User: How can an antibody cover a largely helical surface where valines and aromatic rings lie among arginines and acidic side chains? The target is fluorescence recovery protein from Alphaproteobacteria.

Target sequence: MSSNEIRWSPSEKKVARRAFDAALEVALGKIMAEFKSKVSAMTTPAVMWEIEDYLRQQRRKIDQMFDYRYSQLIVVFAVLIREGYLDESQLSGLSEDKREEISRFLSWHARG

Starting antibody Fv: VH: QVQLVQSGAEVKKPGASVKVSCKASGYISNNLFMNWVRQAPGQGLEWMGEILWLDGKAYYDEKFQGRVTMTRDTSISTAYMELSRLRSDDTAVYYCARATVTSSFAFDYWGQGTTVTVSS VL: DIQMTQSPSFLSASVGDRVTITCRASQSISSYLAWYQQKPEKAPKRLIYKASTLASGVPSRFSGSGSGTEFTLTISSLQPEDFATYYCQQSYKAPITFGQGTKLEIK

A model of the two together, with the target as the first chain:
Amino acid sequence: MSSNEIRWSPSEKKVARRAFDAALEVALGKIMAEFKSKVSAMTTPAVMWEIEDYLRQQRRKIDQMFDYRYSQLIVVFAVLIREGYLDESQLSGLSEDKREEISRFLSWHARG
Amino acid sequence: QVQLVQSGAEVKKPGASVKVSCKASGYISNNLFMNWVRQAPGQGLEWMGEILWLDGKAYYDEKFQGRVTMTRDTSISTAYMELSRLRSDDTAVYYCARATVTSSFAFDYWGQGTTVTVSS
Amino acid sequence: DIQMTQSPSFLSASVGDRVTITCRASQSISSYLAWYQQKPEKAPKRLIYKASTLASGVPSRFSGSGSGTEFTLTISSLQPEDFATYYCQQSYKAPITFGQGTKLEIK
Repeated sequence: MSSNEIRWSPSEKKVARRAFDAALEVALGKIMAEFKSKVSAMTTPAVMWEIEDYLRQQRRKIDQMFDYRYSQLIVVFAVLIREGYLDESQLSGLSEDKREEISRFLSWHARG
Repeated sequence: QVQLVQSGAEVKKPGASVKVSCKASGYISNNLFMNWVRQAPGQGLEWMGEILWLDGKAYYDEKFQGRVTMTRDTSISTAYMELSRLRSDDTAVYYCARATVTSSFAFDYWGQGTTVTVSS
Repeated sequence: DIQMTQSPSFLSASVGDRVTITCRASQSISSYLAWYQQKPEKAPKRLIYKASTLASGVPSRFSGSGSGTEFTLTISSLQPEDFATYYCQQSYKAPITFGQGTKLEIK
């Protein structure tokens, strides 16, 4: 293990798993709500294919974004907060250095 | 372990566009940022922007906003930087450089550089 | 934008000398500072990141220190292969910015 690998304590691993799973539930809930909304607003058969495209794109986004490897989690959590699936307070059990990295990432990408 | 190989030198006229590629060999994680940095002859290093591998979102220095586009193609492990409406002062060596959270966004691997010359 | 100012811009020293290059940030960047070495016609090479962490494969004669607004790169015993230009870089806040560089020549 190189000297530049981020370390996760057992308590931090529990916080991370809980936050990740909660964020996934929020993301899937939002997709389901939007899906229901699109179905309710459908007025032509062509809309069915638009909804299919939407679901494929959302599945790809979820598969790509929700990467539970400890080396990836700082960026994953920052992206999940940016997307509105996770609140920063759900990570209060992580070390200060990890929280600082996530916060710095968020301030960085908020300008874009 | 990681190697970044850039496309070859380009000679362009003012007003043209250039697209530089940066192909990564080895594993690319979703939390990688590919950065683009240029260096005019005899000058220092100038950050242009970065792209997050995870979602393909790019963030540019204000100086280049509107003229630069950064993209990536995950299927061939390649990042791209396109600079439009070229001027003579865009003559520089263009580098791709990798950053990760582990290195606190310092650039651990650099491409070999691509010389872009803009002359009438 | 966070401005990074290096000093000196040019440094001439003998093999075996201890040399120090300073980098000052226009506002606190905590410890989010890296040092790079660039030889003519080559891409930069990372020496130090997070202000004081030596990158893999970099000789132990290189060291970094500092936090906040003032940082130093030290070469404890200068070698002939250390002829290069050195850059500091902050990664605390976008846009990422570099110092102007310090050209080190060996007497």

Reply: It has to bury the nonpolar groups while leaving the charges with partners or access to water. Every structure and outcome here comes from computation, with no experimental measurement behind it. Numbering runs sequentially along each chain and follows no antibody scheme.

User: The first candidate is heavy-chain S29T with light-chain K50R/Y92H. S29 grazes target Q72, K50 has no stable contact, and Y92 rests against target R104. What happens?

Reply: The set is predicted to be tolerated, with no real change, so the starting design remains the template on which candidates are built. T29 sits against target Q72, R50 stays unengaged, and H92 only brushes target R104 and W108. Small effects may cancel.

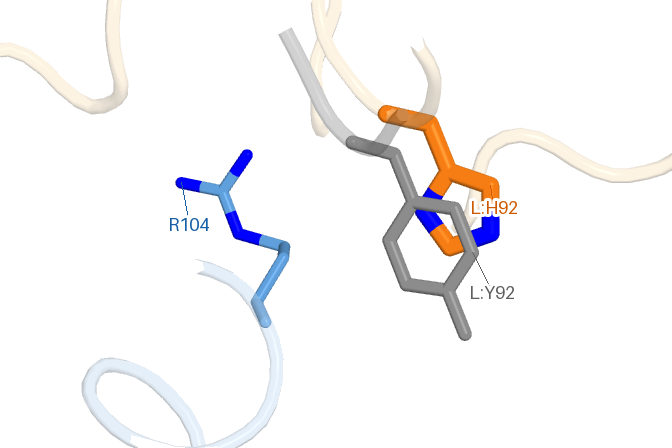
Light-chain Y92H beside target R104, with the old side chain gray, the new one orange and target residues blue. In every panel, a dashed line is a polar contact in that particular model; the text goes by what most predictions agree on, which may be fewer bonds.

User: What about light-chain S91T/Y92D? The S91 backbone hydrogen-bonds to target R104, which Y92 leans on.

Reply: This is a predicted gain and becomes the template. T91 keeps the bond, while D92 makes little contact. Light-chain A94 adds a backbone hydrogen bond with target W108 and contact with H109, so the loop may be better seated, though neither substitution can be credited alone.

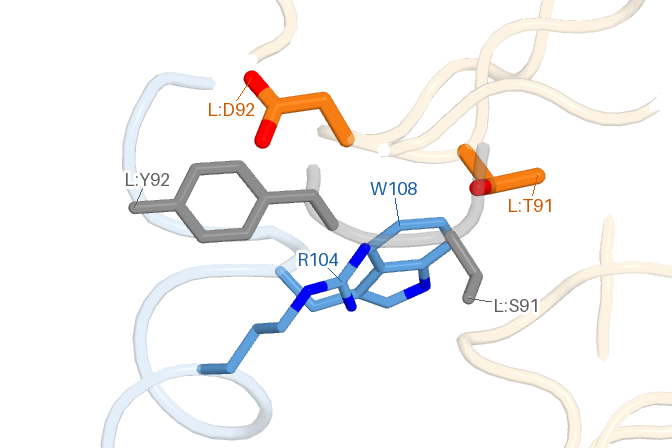
Light-chain S91T/Y92D with target R104 and W108.

User: Next is heavy-chain S29F/S104G with light-chain K93S. S29 now hydrogen-bonds to target Q72, S104 skims target R104, and K93 skims target S107 and W108.

Reply: A large loss is predicted. F29 disengages, G104 and S93 stay marginal, and light-chain A94 gives up its new contacts. The lost hydrogen bonds may contribute.

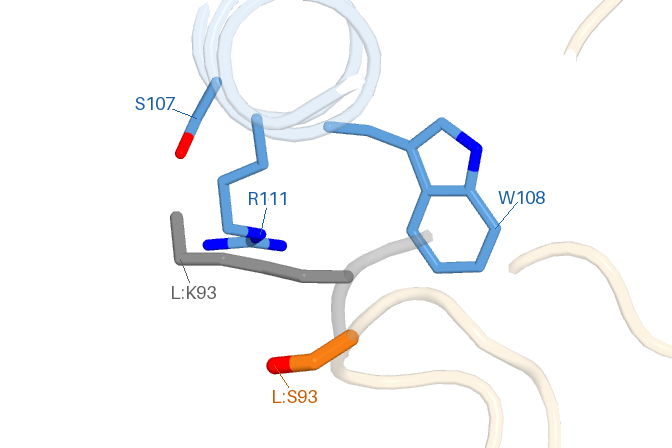
Light-chain K93S near target S107, W108 and R111.

User: And heavy-chain N31A with light-chain Y32Q/K93E? N31 touches target V75 and bonds through its backbone to Q72. Y32 lies against target R104, and K93 grazes target S107 and W108.

Reply: Together they are predicted to be damaging. A31 contacts target Q72 and V75, Q32 still meets target R104, and E93 hardly reaches target W108. Light-chain A94 again loses its added contacts, which may matter, as may removing the ring beside the arginine.

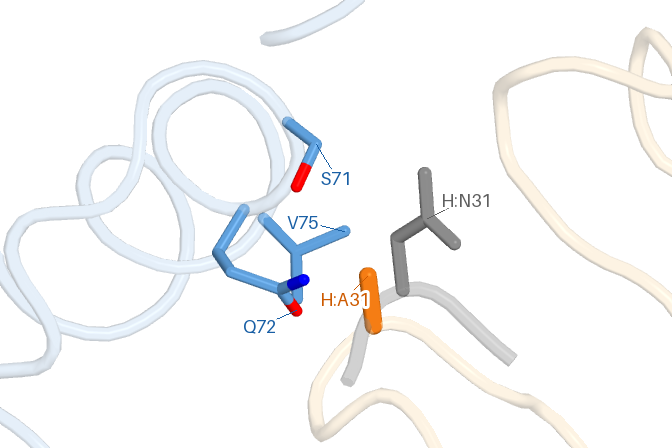
Heavy-chain N31A with target S71, Q72 and V75.

User: How does heavy-chain Y27N/Y59T with light-chain Y32E fare? Y27 hydrogen-bonds to target Q72, Y59 bonds to target R82 and touches H109, and Y32 lies on target R104.

Reply: The prediction is a loss. E32 forms a salt bridge with target R104, but N27 has no lasting contact and T59 just brushes target G112. One charge pair apparently cannot replace what the tyrosines supply.

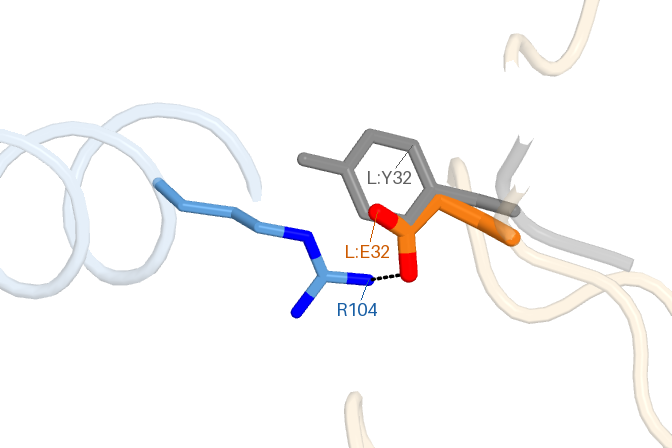
Light-chain Y32E beside target R104.

User: Consider heavy-chain I28L/N31A with light-chain Y32W. I28 has no stable contact, N31 meets target Q72 and V75, and Y32 meets target R104.

Reply: This candidate is predicted to be advantageous and is the new template. L28 remains unengaged, A31 fits against target Q72 and V75, and W32 lies on target R104. A broad indole plausibly suits arginine's flat, charged end. N31A also appears in a losing candidate, so its own effect is unclear.

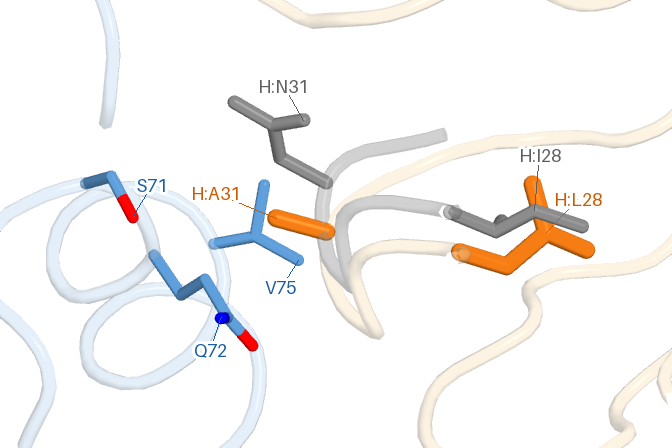
Heavy-chain I28L/N31A, shown with target S71, Q72 and V75.

User: What of heavy-chain T102L/F105I with light-chain W32D? T102 touches target I6, heavy-chain F105 sits among target R104, F105 and W108, and W32 covers target R104.

Reply: It comes out as a predicted loss. L102 moves to target I74 and D32 forms a salt bridge with target R104, but I105 holds nothing steadily. Trading aromatic surface for a charge pair again seems unfavorable.

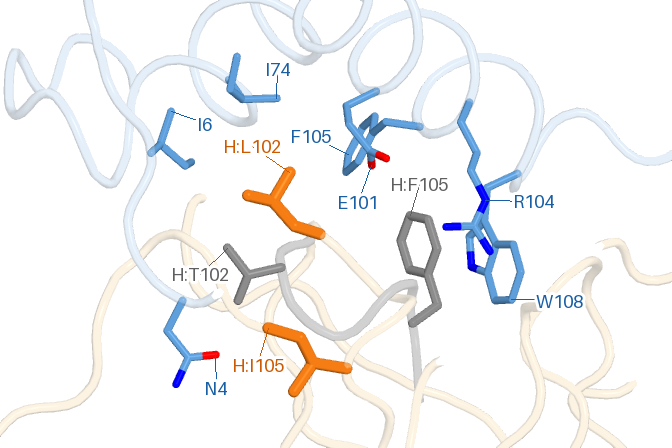
Heavy-chain T102L/F105I with target I6, I74, R104, F105 and W108.

User: Next comes heavy-chain Y27A/L54V with light-chain A94R. Y27 hydrogen-bonds to target R69 and Q72, L54 touches target M65 and V79, and A94 lies against target W108 and H109, with a backbone bond to W108.

Reply: These are predicted to be severely damaging. No reliable binding arrangement emerges, so contacts cannot explain the result. One possibility is that arginine does not fit where alanine sits so close to the target.

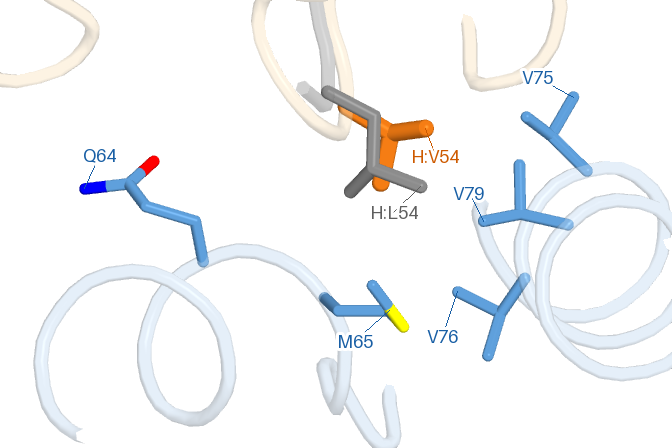
Heavy-chain L54V with target Q64, M65, V75, V76 and V79.

User: And heavy-chain D55G with light-chain K93W? D55 forms a salt bridge with target R82 but lies near the like-charged E83. K93 grazes target S107 and W108.

Reply: The predicted loss is large. W93 reaches target R111, but G55 has no partner and heavy-chain N30 and A31 lose contacts. Removing the salt bridge and adding glycine's flexibility may unsettle the heavy chain, although the tryptophan could share the blame.

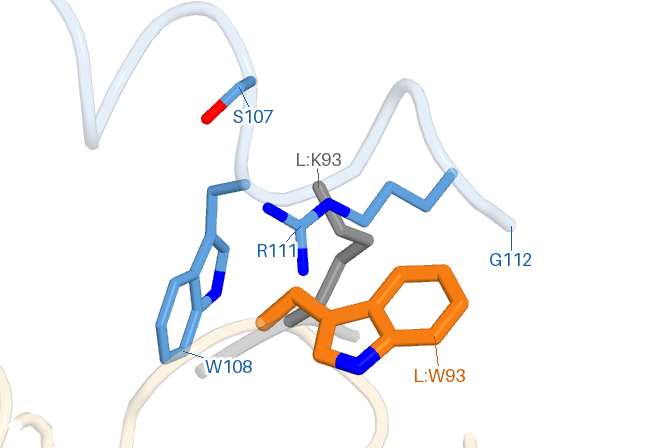
Light-chain K93W near target S107, W108, R111 and G112.

User: What does heavy-chain A31G with light-chain D92Y do? A31 rests on target Q72 and V75, while D92 skims target R104 and W108.

Reply: The pair is predicted to be damaging. G31 scarcely reaches either neighbor, and Y92 is as peripheral as the aspartate. The missing methyl group is a plausible cause.

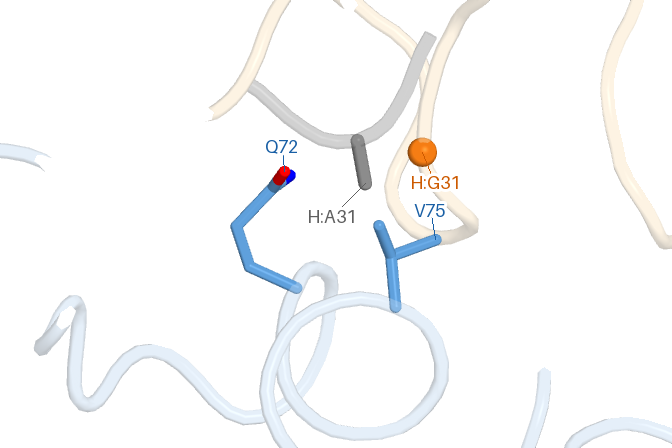
Heavy-chain A31G beside target Q72 and V75.

User: Take heavy-chain A31F/Y59T/F105V. A31 meets target Q72 and V75, Y59 meets target R82 and H109, and F105 meets target R104, F105 and W108.

Reply: Here a large loss is predicted, and the antibody shifts on the target. F31 extends to target M65, D67 and V76, but T59 contacts only target G112 and V105 only target W108. Extra contact in one loop seemingly fails to offset the rings removed elsewhere.

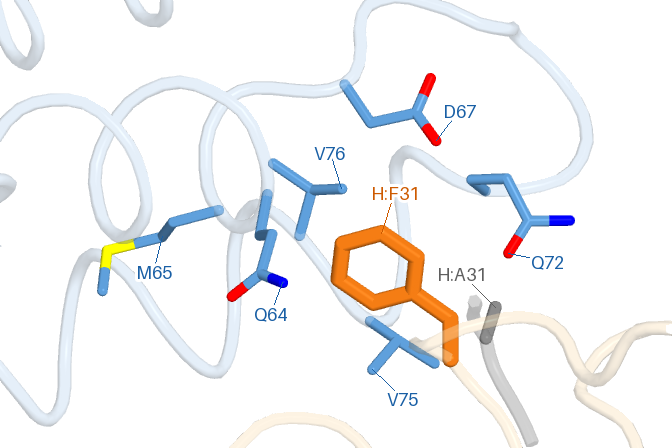
Heavy-chain A31F among target M65, D67, Q72, V75 and V76.

User: How about heavy-chain L54I/K57L with light-chain D92E? L54 touches target M65 and V79, K57 is near the like-charged target R82, and D92 skims target R104 and W108.

Reply: That combination gives a predicted loss. I54 moves to target V76, L57 and E92 make only glancing contact, and heavy-chain Y59 loses its bond to target R82. Disturbed packing may outweigh any relief of charge repulsion.

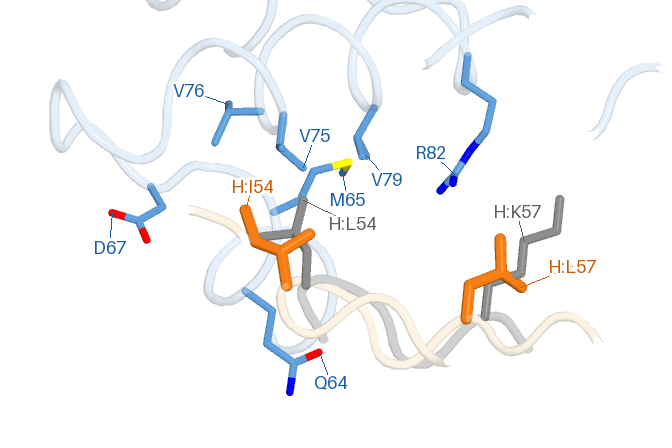
Heavy-chain L54I/K57L with target M65, V75, V76, V79 and R82.

User: What about heavy-chain S29F/L32Y with light-chain D92Y? S29 rests on target Q72, L32 has no stable contact, and D92 skims target R104 and W108.

Reply: It is predicted to be strongly advantageous and becomes the template. The Y92 backbone hydrogen-bonds to target R104, while F29 only grazes target Q72 and Y32 stays unengaged. Heavy-chain L28, A31 and L54 gain interactions with target R69, Q72 and V75, respectively.

The new side chains' own contacts explain little, so loop reshaping may be responsible. S29F and D92Y each occur in losing candidates too, and L32Y is not tested alone.

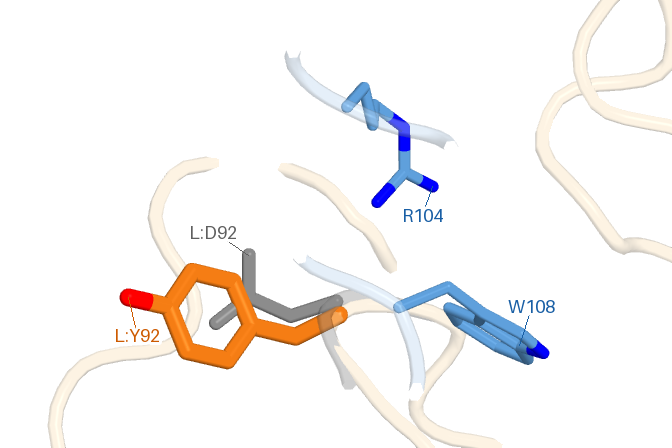
Light-chain D92Y beside target R104 and W108.

User: And heavy-chain A31Y/V101K? A31 lies on target Q72 and V75, with a backbone bond to Q72. V101 lies against target E101, R104 and F105.

Reply: A heavy loss is predicted, with the antibody displaced. Y31 hydrogen-bonds to the target Q64 backbone and spreads onto D67 and V76, while K101 leaves the valine's site for faint contacts elsewhere. Bulk at position 31, charge at position 101, or both may force the move.

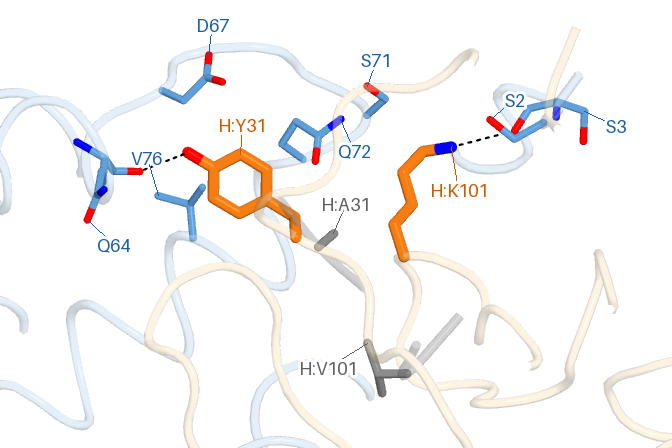
Heavy-chain A31Y/V101K with target S2, Q64, D67, S71, Q72 and V76.

User: What happens with heavy-chain L54E/T102I/F105M? L54 covers target M65, V75, V76 and V79, T102 touches target I6, and F105 meets target R104, F105 and W108.

Reply: This is predicted to be very damaging, and there is no dependable model of the complex to inspect. A carboxylate facing a nonpolar patch would probably be costly, and losing the ring may add to that.

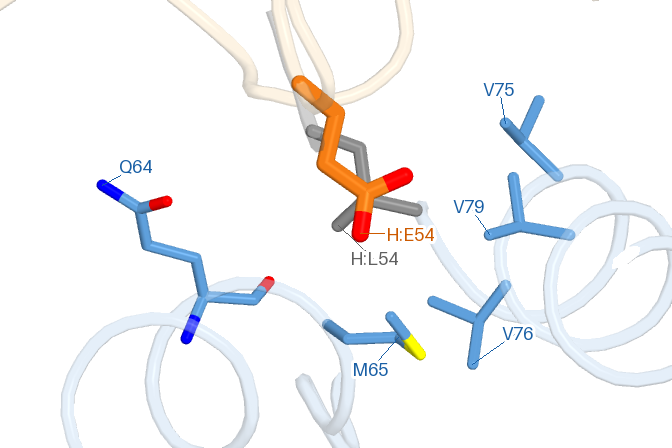
Heavy-chain L54E with target Q64, M65, V75, V76 and V79.

User: Which design is best overall?

Reply: It is the template carrying heavy-chain I28L/S29F/N31A/L32Y and light-chain Y32W/S91T, with light-chain Y92 restored. It shows a large predicted gain over the start, and its interface is modelled with confidence.

Its sequence: VH: QVQLVQSGAEVKKPGASVKVSCKASGYLFNAYFMNWVRQAPGQGLEWMGEILWLDGKAYYDEKFQGRVTMTRDTSISTAYMELSRLRSDDTAVYYCARATVTSSFAFDYWGQGTTVTVSS VL: DIQMTQSPSFLSASVGDRVTITCRASQSISSWLAWYQQKPEKAPKRLIYKASTLASGVPSRFSGSGSGTEFTLTISSLQPEDFATYYCQQTYKAPITFGQGTKLEIK

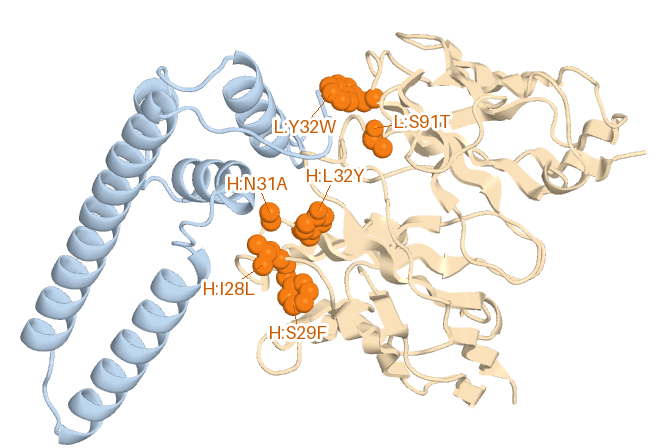
The whole final complex, with the target pale blue, the binder pale orange and side chains that differ from the start as orange spheres.

User: So what does this target want from a binder?

Reply: The predictions favor nonpolar cover on two patches, although the substitutions come in groups, so each preference is an inference. On the patch around target V75, they favor leucine at heavy-chain 54, beside L52, and a compact residue such as alanine at heavy-chain 31.

Around target R104, F105, W108 and H109, they favor aromatic rings at heavy-chain 105 and light-chain 32, with small nonpolar residues at heavy-chain 101 and light-chain 94. Heavy-chain F33 and light-chain I96 complete that cover. Hydrogen bonds come from heavy-chain N30, E50 and Y59 and from the backbone at light-chain 91, 92 and 94.

The predictions disfavor candidates with glycine or a large ring at heavy-chain 31, glycine at heavy-chain 55, new charges on the nonpolar patches, or rings removed from heavy-chain 27, 59 or 105. Facing target R104, they favor an aromatic side chain and backbone hydrogen bonds over an added salt bridge.